# Shaping a nanobody against a DUF2695 protein

A phenylalanine sits on a target helix in the middle of this binding site, with other greasy side chains beside it and acidic ones all around. It belongs to a bacterial DUF2695 domain-containing protein, and our binder is a nanobody.

Target: MPLSRELFFDLFDFLDVELEYQACQDDFLLTRTFLEEHNVDVETVRDFLEANGAYCDCEVLFNVAERFEE

Starting nanobody: EVQLVESGGGLVQPGGSLRLSCAASGGTISDGWIGWFRQAPGKEREFVAAIRSSVGSTAYADSVKGRFTISADNSKNTAYLQMNSLKPEDTAVYYCAKYRRSGSFDWGQGTLVTVSS

This is the structural model for those sequences.
Amino acid sequence: MPLSRELFFDLFDFLDVELEYQACQDDFLLTRTFLEEHNVDVETVRDFLEANGAYCDCEVLFNVAERFEE
Amino acid sequence: EVQLVESGGGLVQPGGSLRLSCAASGGTISDGWIGWFRQAPGKEREFVAAIRSSVGSTAYADSVKGRFTISADNSKNTAYLQMNSLKPEDTAVYYCAKYRRSGSFDWGQGTLVTVSS
Repeated sequence: MPLSRELFFDLFDFLDVELEYQACQDDFLLTRTFLEEHNVDVETVRDFLEANGAYCDCEVLFNVAERFEE
Repeated sequence: EVQLVESGGGLVQPGGSLRLSCAASGGTISDGWIGWFRQAPGKEREFVAAIRSSVGSTAYADSVKGRFTISADNSKNTAYLQMNSLKPEDTAVYYCAKYRRSGSFDWGQGTLVTVSS
């Protein structure tokens, strides 16, 4: 995994809140914002996100988070 | 914690319409994202649509944009998925889900939708 499980959980919770205020733009805008605040380039995570069915912020929250559920 | 009960599934012809309902209890639908996933036989479960009814924000998978509409009635604590222009590839068990936190969801039992001529 390109991030710790804990950082992914923080990302999902960030998106949960931020998508209330900003519509998904069919891109990784919010995900990039979160990762940059943690000194992570979204390009180091992109392949993992796309492999888990995410091509935008809403899919990160819904498809990728669902894959983390056991 | 939140109990979710789906209804409205059934058999429909291609081009037809169905409306799914997800009644929630043990919590309110207005305090987070509630929506729908689906799973076709032999495939991974995939996101379909979600709504955050406190502000009316919605999200849709590309495969259903323009055909499906998610809505909520907070007074009935119920989310709805209006499915129009149905295709055989929409055949799946549809699950209502509510995001909690840290990658966890509450799930309903599923309702079967079959699109077949």

Every structure here is predicted, and every verdict on binding is computed from those structures, not measured. Numbering runs sequentially along each chain, not by an antibody scheme.

That phenylalanine is target F62, initially surrounded by binder W33, F37, F47, A50 and F105. The binder's CDR2 loop lies near target E20, while CDR3 stretches from target D13 to E69. Mutations are always in the binder, and each candidate is compared with the incumbent, the best design so far.

## R52E, V55T, S57F, S102G

Q: What do R52E, V55T, S57F and S102G do to affinity?

A: They lower it, by prediction. In CDR2, R52 forms salt bridges with target D16 and E20; glutamate instead puts negative charge beside E20, a likely penalty. F57 reaches target Y21, Q22 and A23 but gives up a hydrogen bond to E20's backbone. T55 only grazes E20, and G102 retains just its backbone bond to target D13.

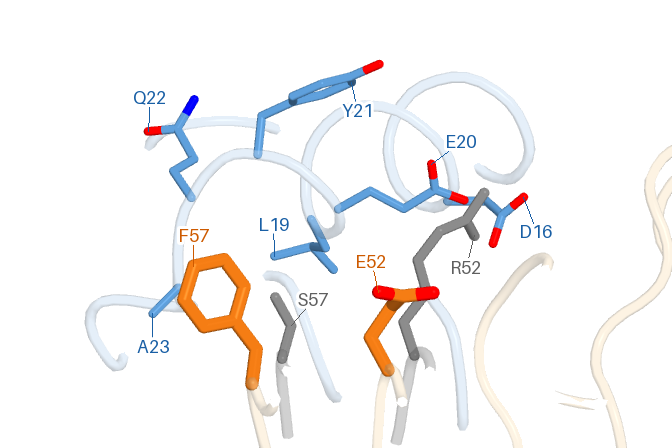
S57F and R52E near target D16, E20 and Y21, with old side chains gray, new ones orange and target residues blue. Here and below, any dashes link polar atoms that lie close in one sampled model; the text goes by what most predictions agree on, which may be fewer bonds.

## A50I, Y99W, R101K, G103N

Q: Are A50I, Y99W, R101K and G103N likely to make the binder stickier?

A: No, likely less sticky. CDR3's W99 still touches target L61, but tyrosine's hydrogen bond to target D13 disappears, as does R101's salt bridge there. These losses may outweigh N103's new contacts with target F9, F12 and F68. I50 meets target F62, as alanine does.

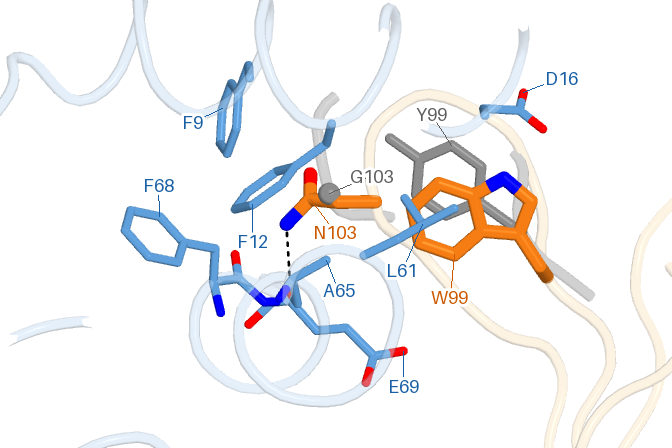
Y99W and G103N with target F9, F12, L61 and F68.

## Y99W, R101H, S104M

Q: If we make Y99W, R101H and S104M, do we lose affinity?

A: Yes, predicted affinity falls. Again positions 99 and 101 both let go of target D13. Histidine, shorter than arginine and mostly neutral, finds no lasting partner. W99 adds contact with target A65, while M104, like serine, only skims target E69.

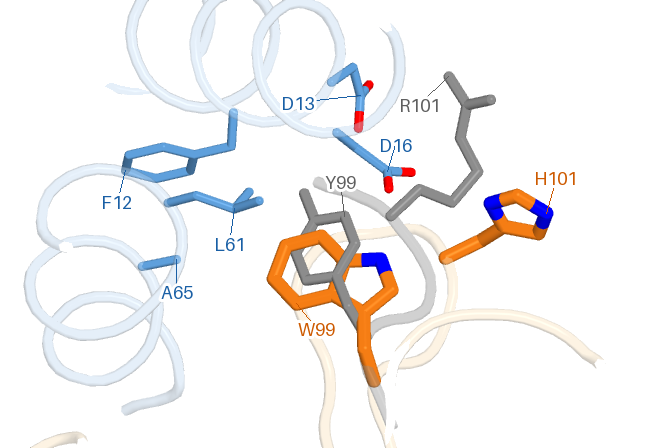
Y99W and R101H with target D13, D16, L61 and A65.

## V55S, G103A

Q: Are V55S and G103A bad news for binding?

A: No, the prediction is good news. Glycine 103 hovers over target F9, F12 and A65; alanine's methyl settles against them, plausibly filling a small hydrophobic gap. S55 stays against target E20, where a hydroxyl may suit better than valine. Either could be responsible, and both carry forward.

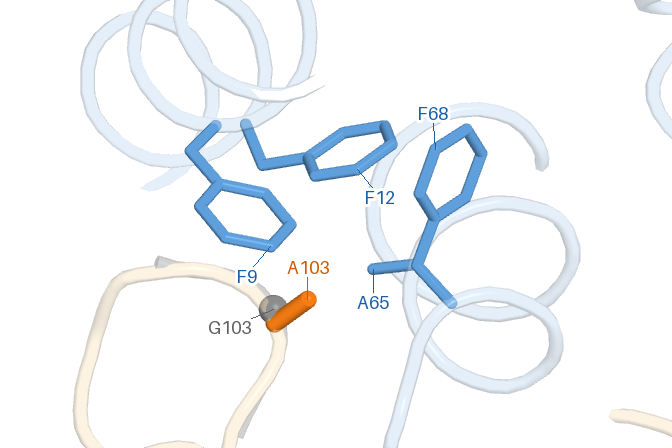
G103A beside target F9, F12, A65 and F68.

## Y99N, F105W

Q: Does the Y99N, F105W variant hold the target more tightly?

A: Seemingly not; its predicted grip loosens greatly. The complex is too uncertain to read, so we know only what is replaced: Y99, bonded to target D13 and touching D16 and L61, and CDR3's F105, lying along target A65, E66 and E69. Tryptophan may be too bulky there.

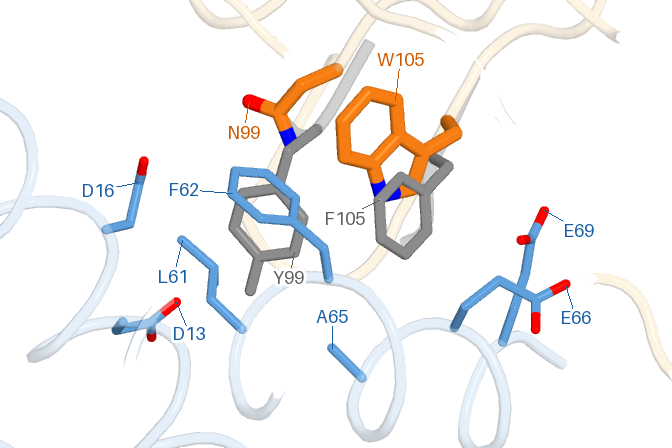
F105W and Y99N with target D13, L61, A65 and E66.

## S30N, Y99K, S104R

Q: Is the S30N, Y99K, S104R variant stronger or weaker than the incumbent?

A: Stronger, in the model. R104 gains a salt bridge to target E70. K99 loses tyrosine's bond to target D13 and only brushes D16, L61, F62 and A65, so that bond appears dispensable. Added positive charge plausibly suits this acidic surface. N30, in CDR1, makes no stable contact. All three are kept.

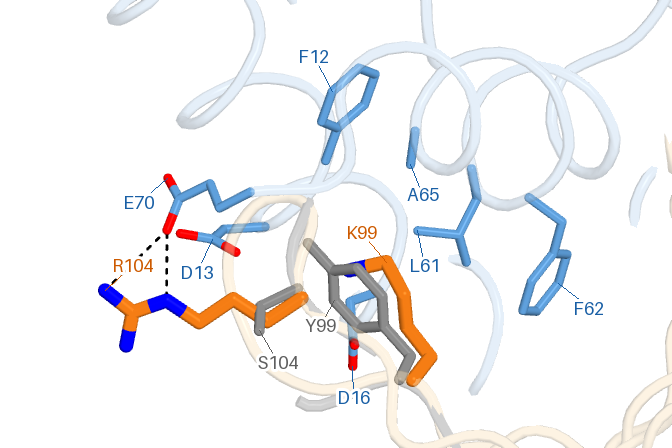
Y99K and S104R with target D16, L61, F62 and E70.

## W33R, S54R, K99N

Q: What do W33R, S54R and K99N do to affinity?

A: They lower predicted affinity sharply, leaving no trustworthy binding geometry. The incumbent's W33, in CDR1, covers target L19, L61 and F62, which arginine probably does poorly. S54 is only marginally near target E20, and N99 removes the lysine's charge. Extra arginines alone evidently guarantee nothing.

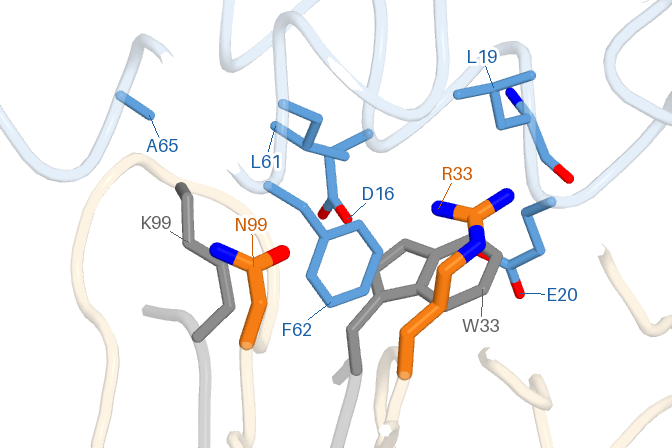
W33R and K99N with target D16, L19, L61 and F62.

## T28D, I34M, A59L, S102G

Q: Are T28D, I34M, A59L and S102G likely to make the binder stickier?

A: Yes, likely stickier. In CDR2, A59 touches only target C58; leucine also reaches L19 and F62, presumably burying more greasy surface. G102 gives up contact with target F9 but keeps the backbone bond to D13, and K99 now rests on target L61 and F62. CDR1's D28 and M34 stay off the interface. All four join the incumbent, including S102G, earlier part of a losing candidate.

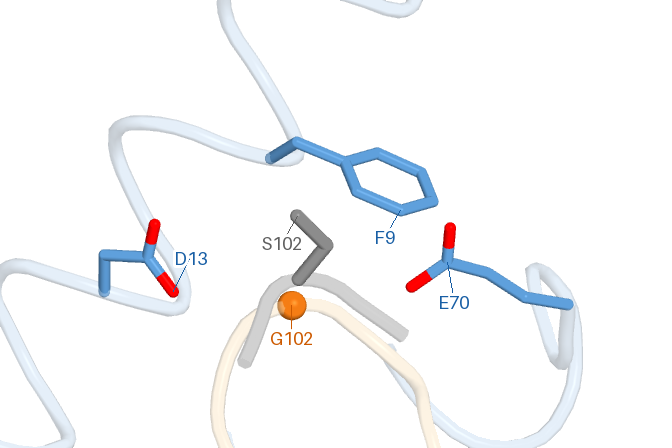
S102G with target F9, D13 and E70.

## W33S, R52Y, G102A, F105A

Q: If we make W33S, R52Y, G102A and F105A, do we lose affinity?

A: Yes, predicted affinity falls steeply, and the binder docks differently. Y52 now meets target D10, F14 and F34, S33 bonds to target D13, A105's backbone bonds to target E20, and A102 lacks a partner. Stripping two aromatic side chains and R52's salt bridges probably leaves too little to hold the original orientation.

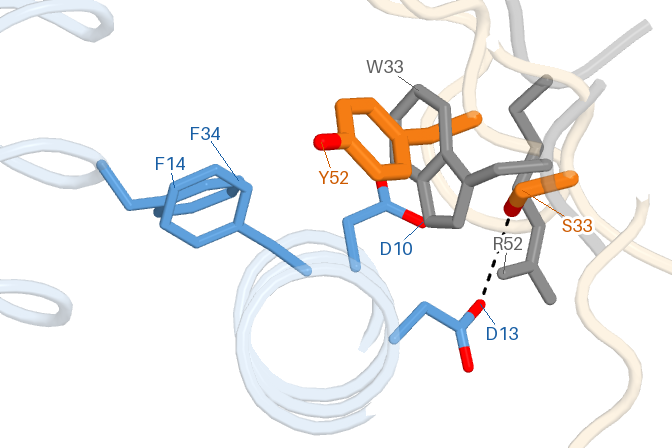
R52Y and W33S with target D10, D13, F14 and F34, the old binder laid onto the new pose.

## D31N, S53A

Q: Are D31N and S53A bad news for binding?

A: Neither good nor bad, by prediction. These CDR1 and CDR2 positions have no lasting target contact before or after. Binder A103 and R104 lose some contact with target E70, at no evident cost. The incumbent stays.

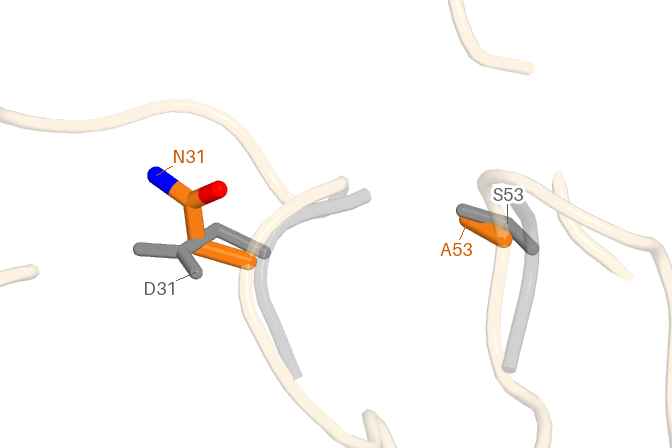
D31N and S53A, with no target residue close enough to draw.

## K99Y, G102S

Q: Does the K99Y, G102S variant hold the target more tightly?

A: Seemingly not; its modelled grip loosens. Restoring these starting residues adds contacts locally: Y99 reaches target D16, and serine's hydroxyl bonds to target D13. But binder A103 loses target F68 and its backbone bonds to E70. That shift, or the missing positive charge, may explain the decline.

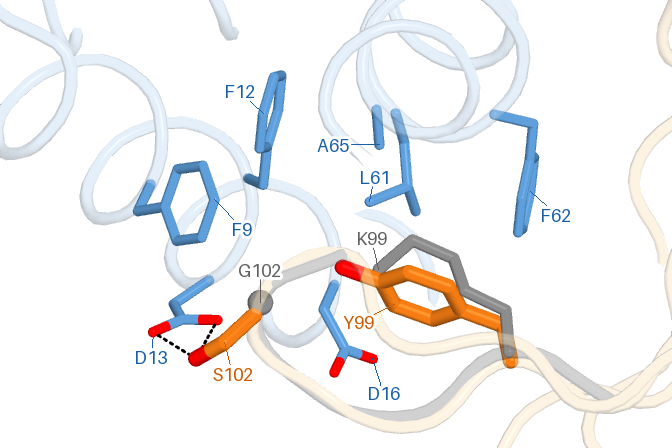
K99Y and G102S with target D13, D16, L61 and F62.

## L59Q, R101E, G102V, F105I

Q: Is the L59Q, R101E, G102V, F105I variant stronger or weaker than the incumbent?

A: Far weaker, by prediction, with no reliable placement. Several causes are plausible. Glutamine makes L59's greasy contact polar, glutamate reverses the charge that pairs with target D13, valine restricts a flexible glycine position, and isoleucine removes F105's ring.

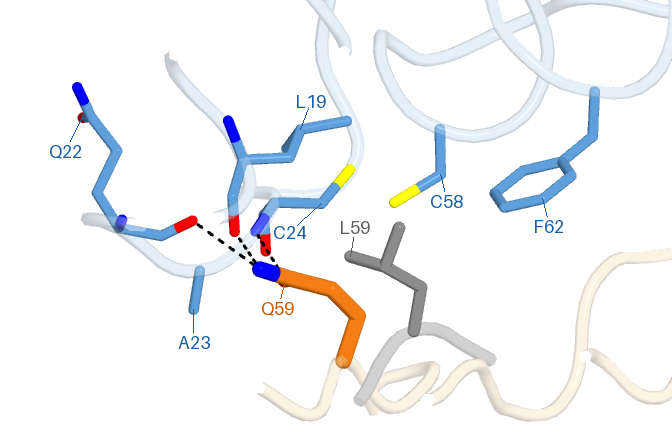
L59Q with target L19, C58 and F62.

## R52D, S55A, L59M, A103F

Q: What do R52D, S55A, L59M and A103F do to affinity?

A: They lower it greatly, in the model. D52 replaces the salt bridges with like charge near target E20, and A55 loses serine's hydrogen bond to E20. F103 adds target F12 but forfeits the backbone bonds to E70. M59 preserves leucine's contacts, making it the least obvious suspect.

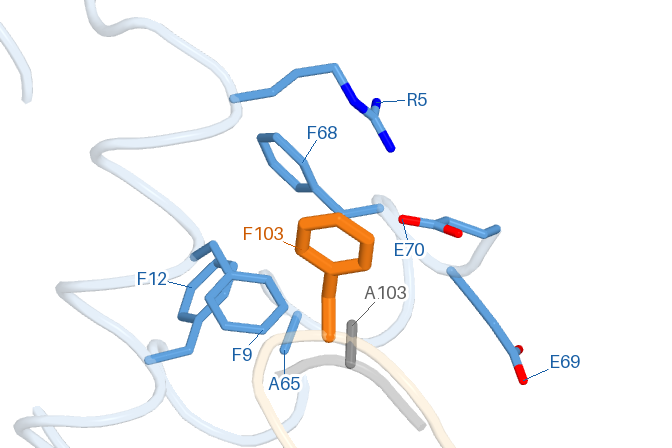
A103F with target F9, F12, F68 and E70.

## S55M, S57I, A103G, F105L

Q: Are S55M, S57I, A103G and F105L likely to make the binder stickier?

A: No, likely much less sticky, and the model cannot settle on an arrangement. Both incumbent serines hydrogen-bond to target E20, which greasy side chains cannot do. G103 also removes the methyl facing target F9, A65 and F68, while L105 lacks phenylalanine's flat face.

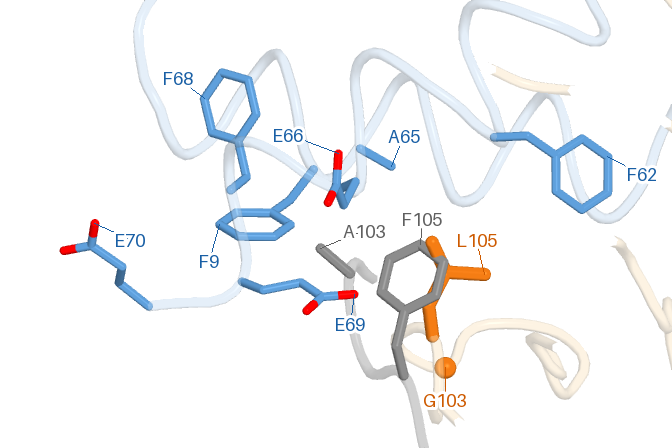
F105L and A103G with target F9, A65, E66 and F68.

## S55A, R100N, R101K, F105V

Q: If we make S55A, R100N, R101K and F105V, do we lose affinity?

A: Yes, the predicted loss is large, and the new contacts cannot be trusted. The mutations remove a hydroxyl bonded to target E20, a charge loosely near target D16, the arginine paired with target D13, and the ring over target A65. We cannot apportion the damage.

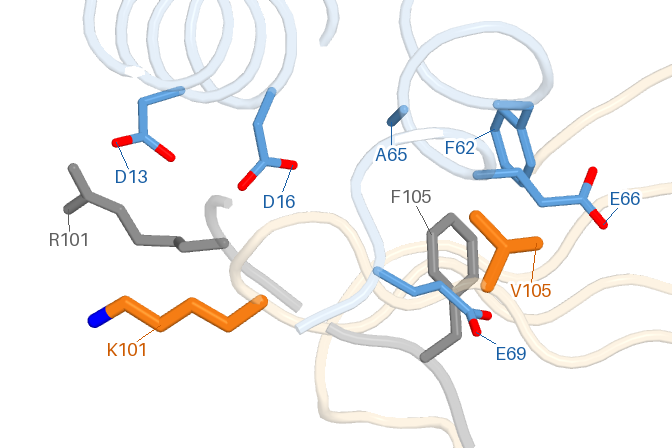
F105V and R101K with target D13, A65, E66 and E69.

## S55H, R104Y, F105H

Q: Are S55H, R104Y and F105H bad news for binding?

A: Yes, very bad news by prediction, with the docking left uncertain. H55 is bulkier than the serine at target E20, and Y104 removes positive charge beside target E70. H105 keeps a ring, but a smaller, polar one that may suit target A65 poorly.

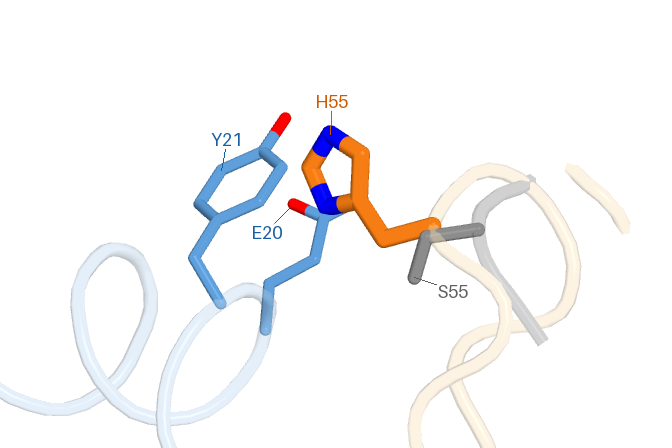
S55H near target E20 and Y21, the variant laid onto the earlier design's pose.

## S55M, R100F, A103R

Q: Does the S55M, R100F, A103R variant hold the target more tightly?

A: Seemingly not; its predicted grip is far looser. M55 reaches target Y21 but loses the hydrogen bond to E20. R103 touches target F9 and F68 yet loses A65 and the backbone bonds to E70, suggesting it is too large. F100 removes a charge and finds no partner.

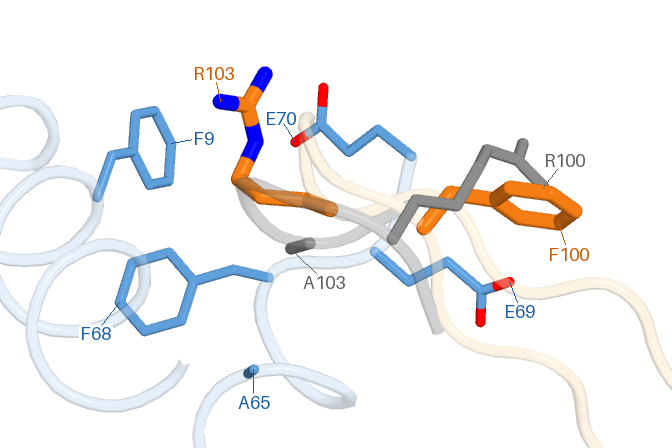
A103R and R100F with target F9, A65, F68 and E70.

## S55I, L59F, A103L, R104Y

Q: Is the S55I, L59F, A103L, R104Y variant stronger or weaker than the incumbent?

A: Far weaker, as modelled, with no dependable complex. F59 and L103 may overfill spaces beside target F62 and F9 that leucine and alanine already occupy. I55 and Y104 remove a hydroxyl and a charge facing target E20 and E70.

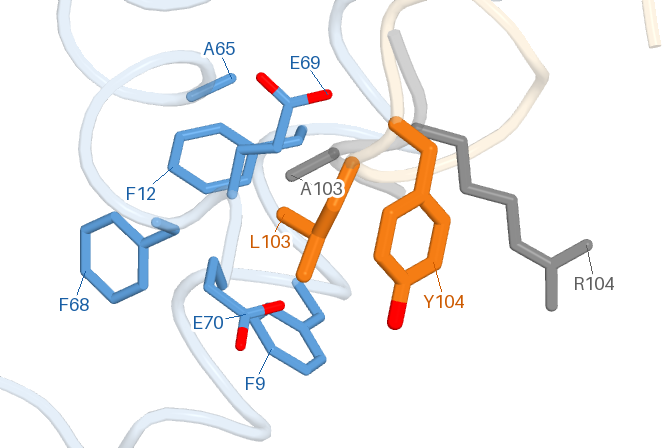
A103L and R104Y with target F9, F12, F68 and E70.

## What this target wants

The best design carries T28D, S30N, I34M, V55S, A59L, Y99K, S102G, G103A and S104R. It is predicted to bind far better than the start, through a confidently modelled interface.

Final nanobody: EVQLVESGGGLVQPGGSLRLSCAASGGDINDGWMGWFRQAPGKEREFVAAIRSSSGSTLYADSVKGRFTISADNSKNTAYLQMNSLKPEDTAVYYCAKKRRGARFDWGQGTLVTVSS

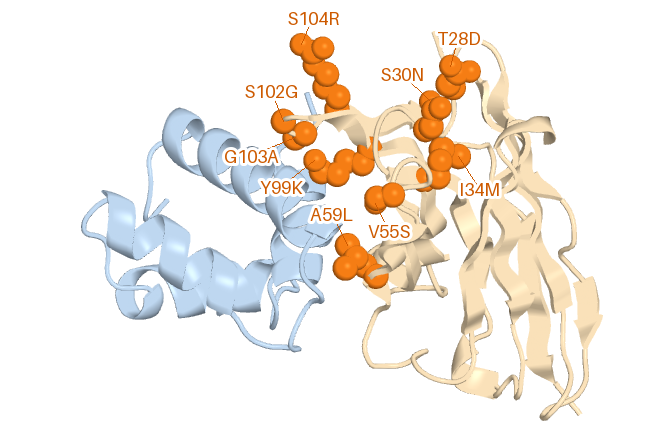
The final complex, target pale blue and binder pale orange, with side chains that differ from the start as orange spheres.

Because mutations always came in groups, each preference is an inference. The predictions favor hydrophobic cover around target L19, C58 and F62, supplied by binder W33 and L59 alongside the unvaried framework residues F37 and F47. They favor phenylalanine at binder 105, against target A65, E66 and E69; every candidate replacing it fares far worse.

Around that core, they favor positive charges facing target acids: binder R52 at D16 and E20, R101 at D13, and R104 near E70, with lysine at 99. Small binder residues complete the fit: serines at 55 and 57 bonding to target E20, glycine at 102, and alanine at 103 against target F9, A65 and F68.

The predictions disfavor acids at binder 52 or 101, bulk at 55 or 103, and giving up the rings at 33 and 105.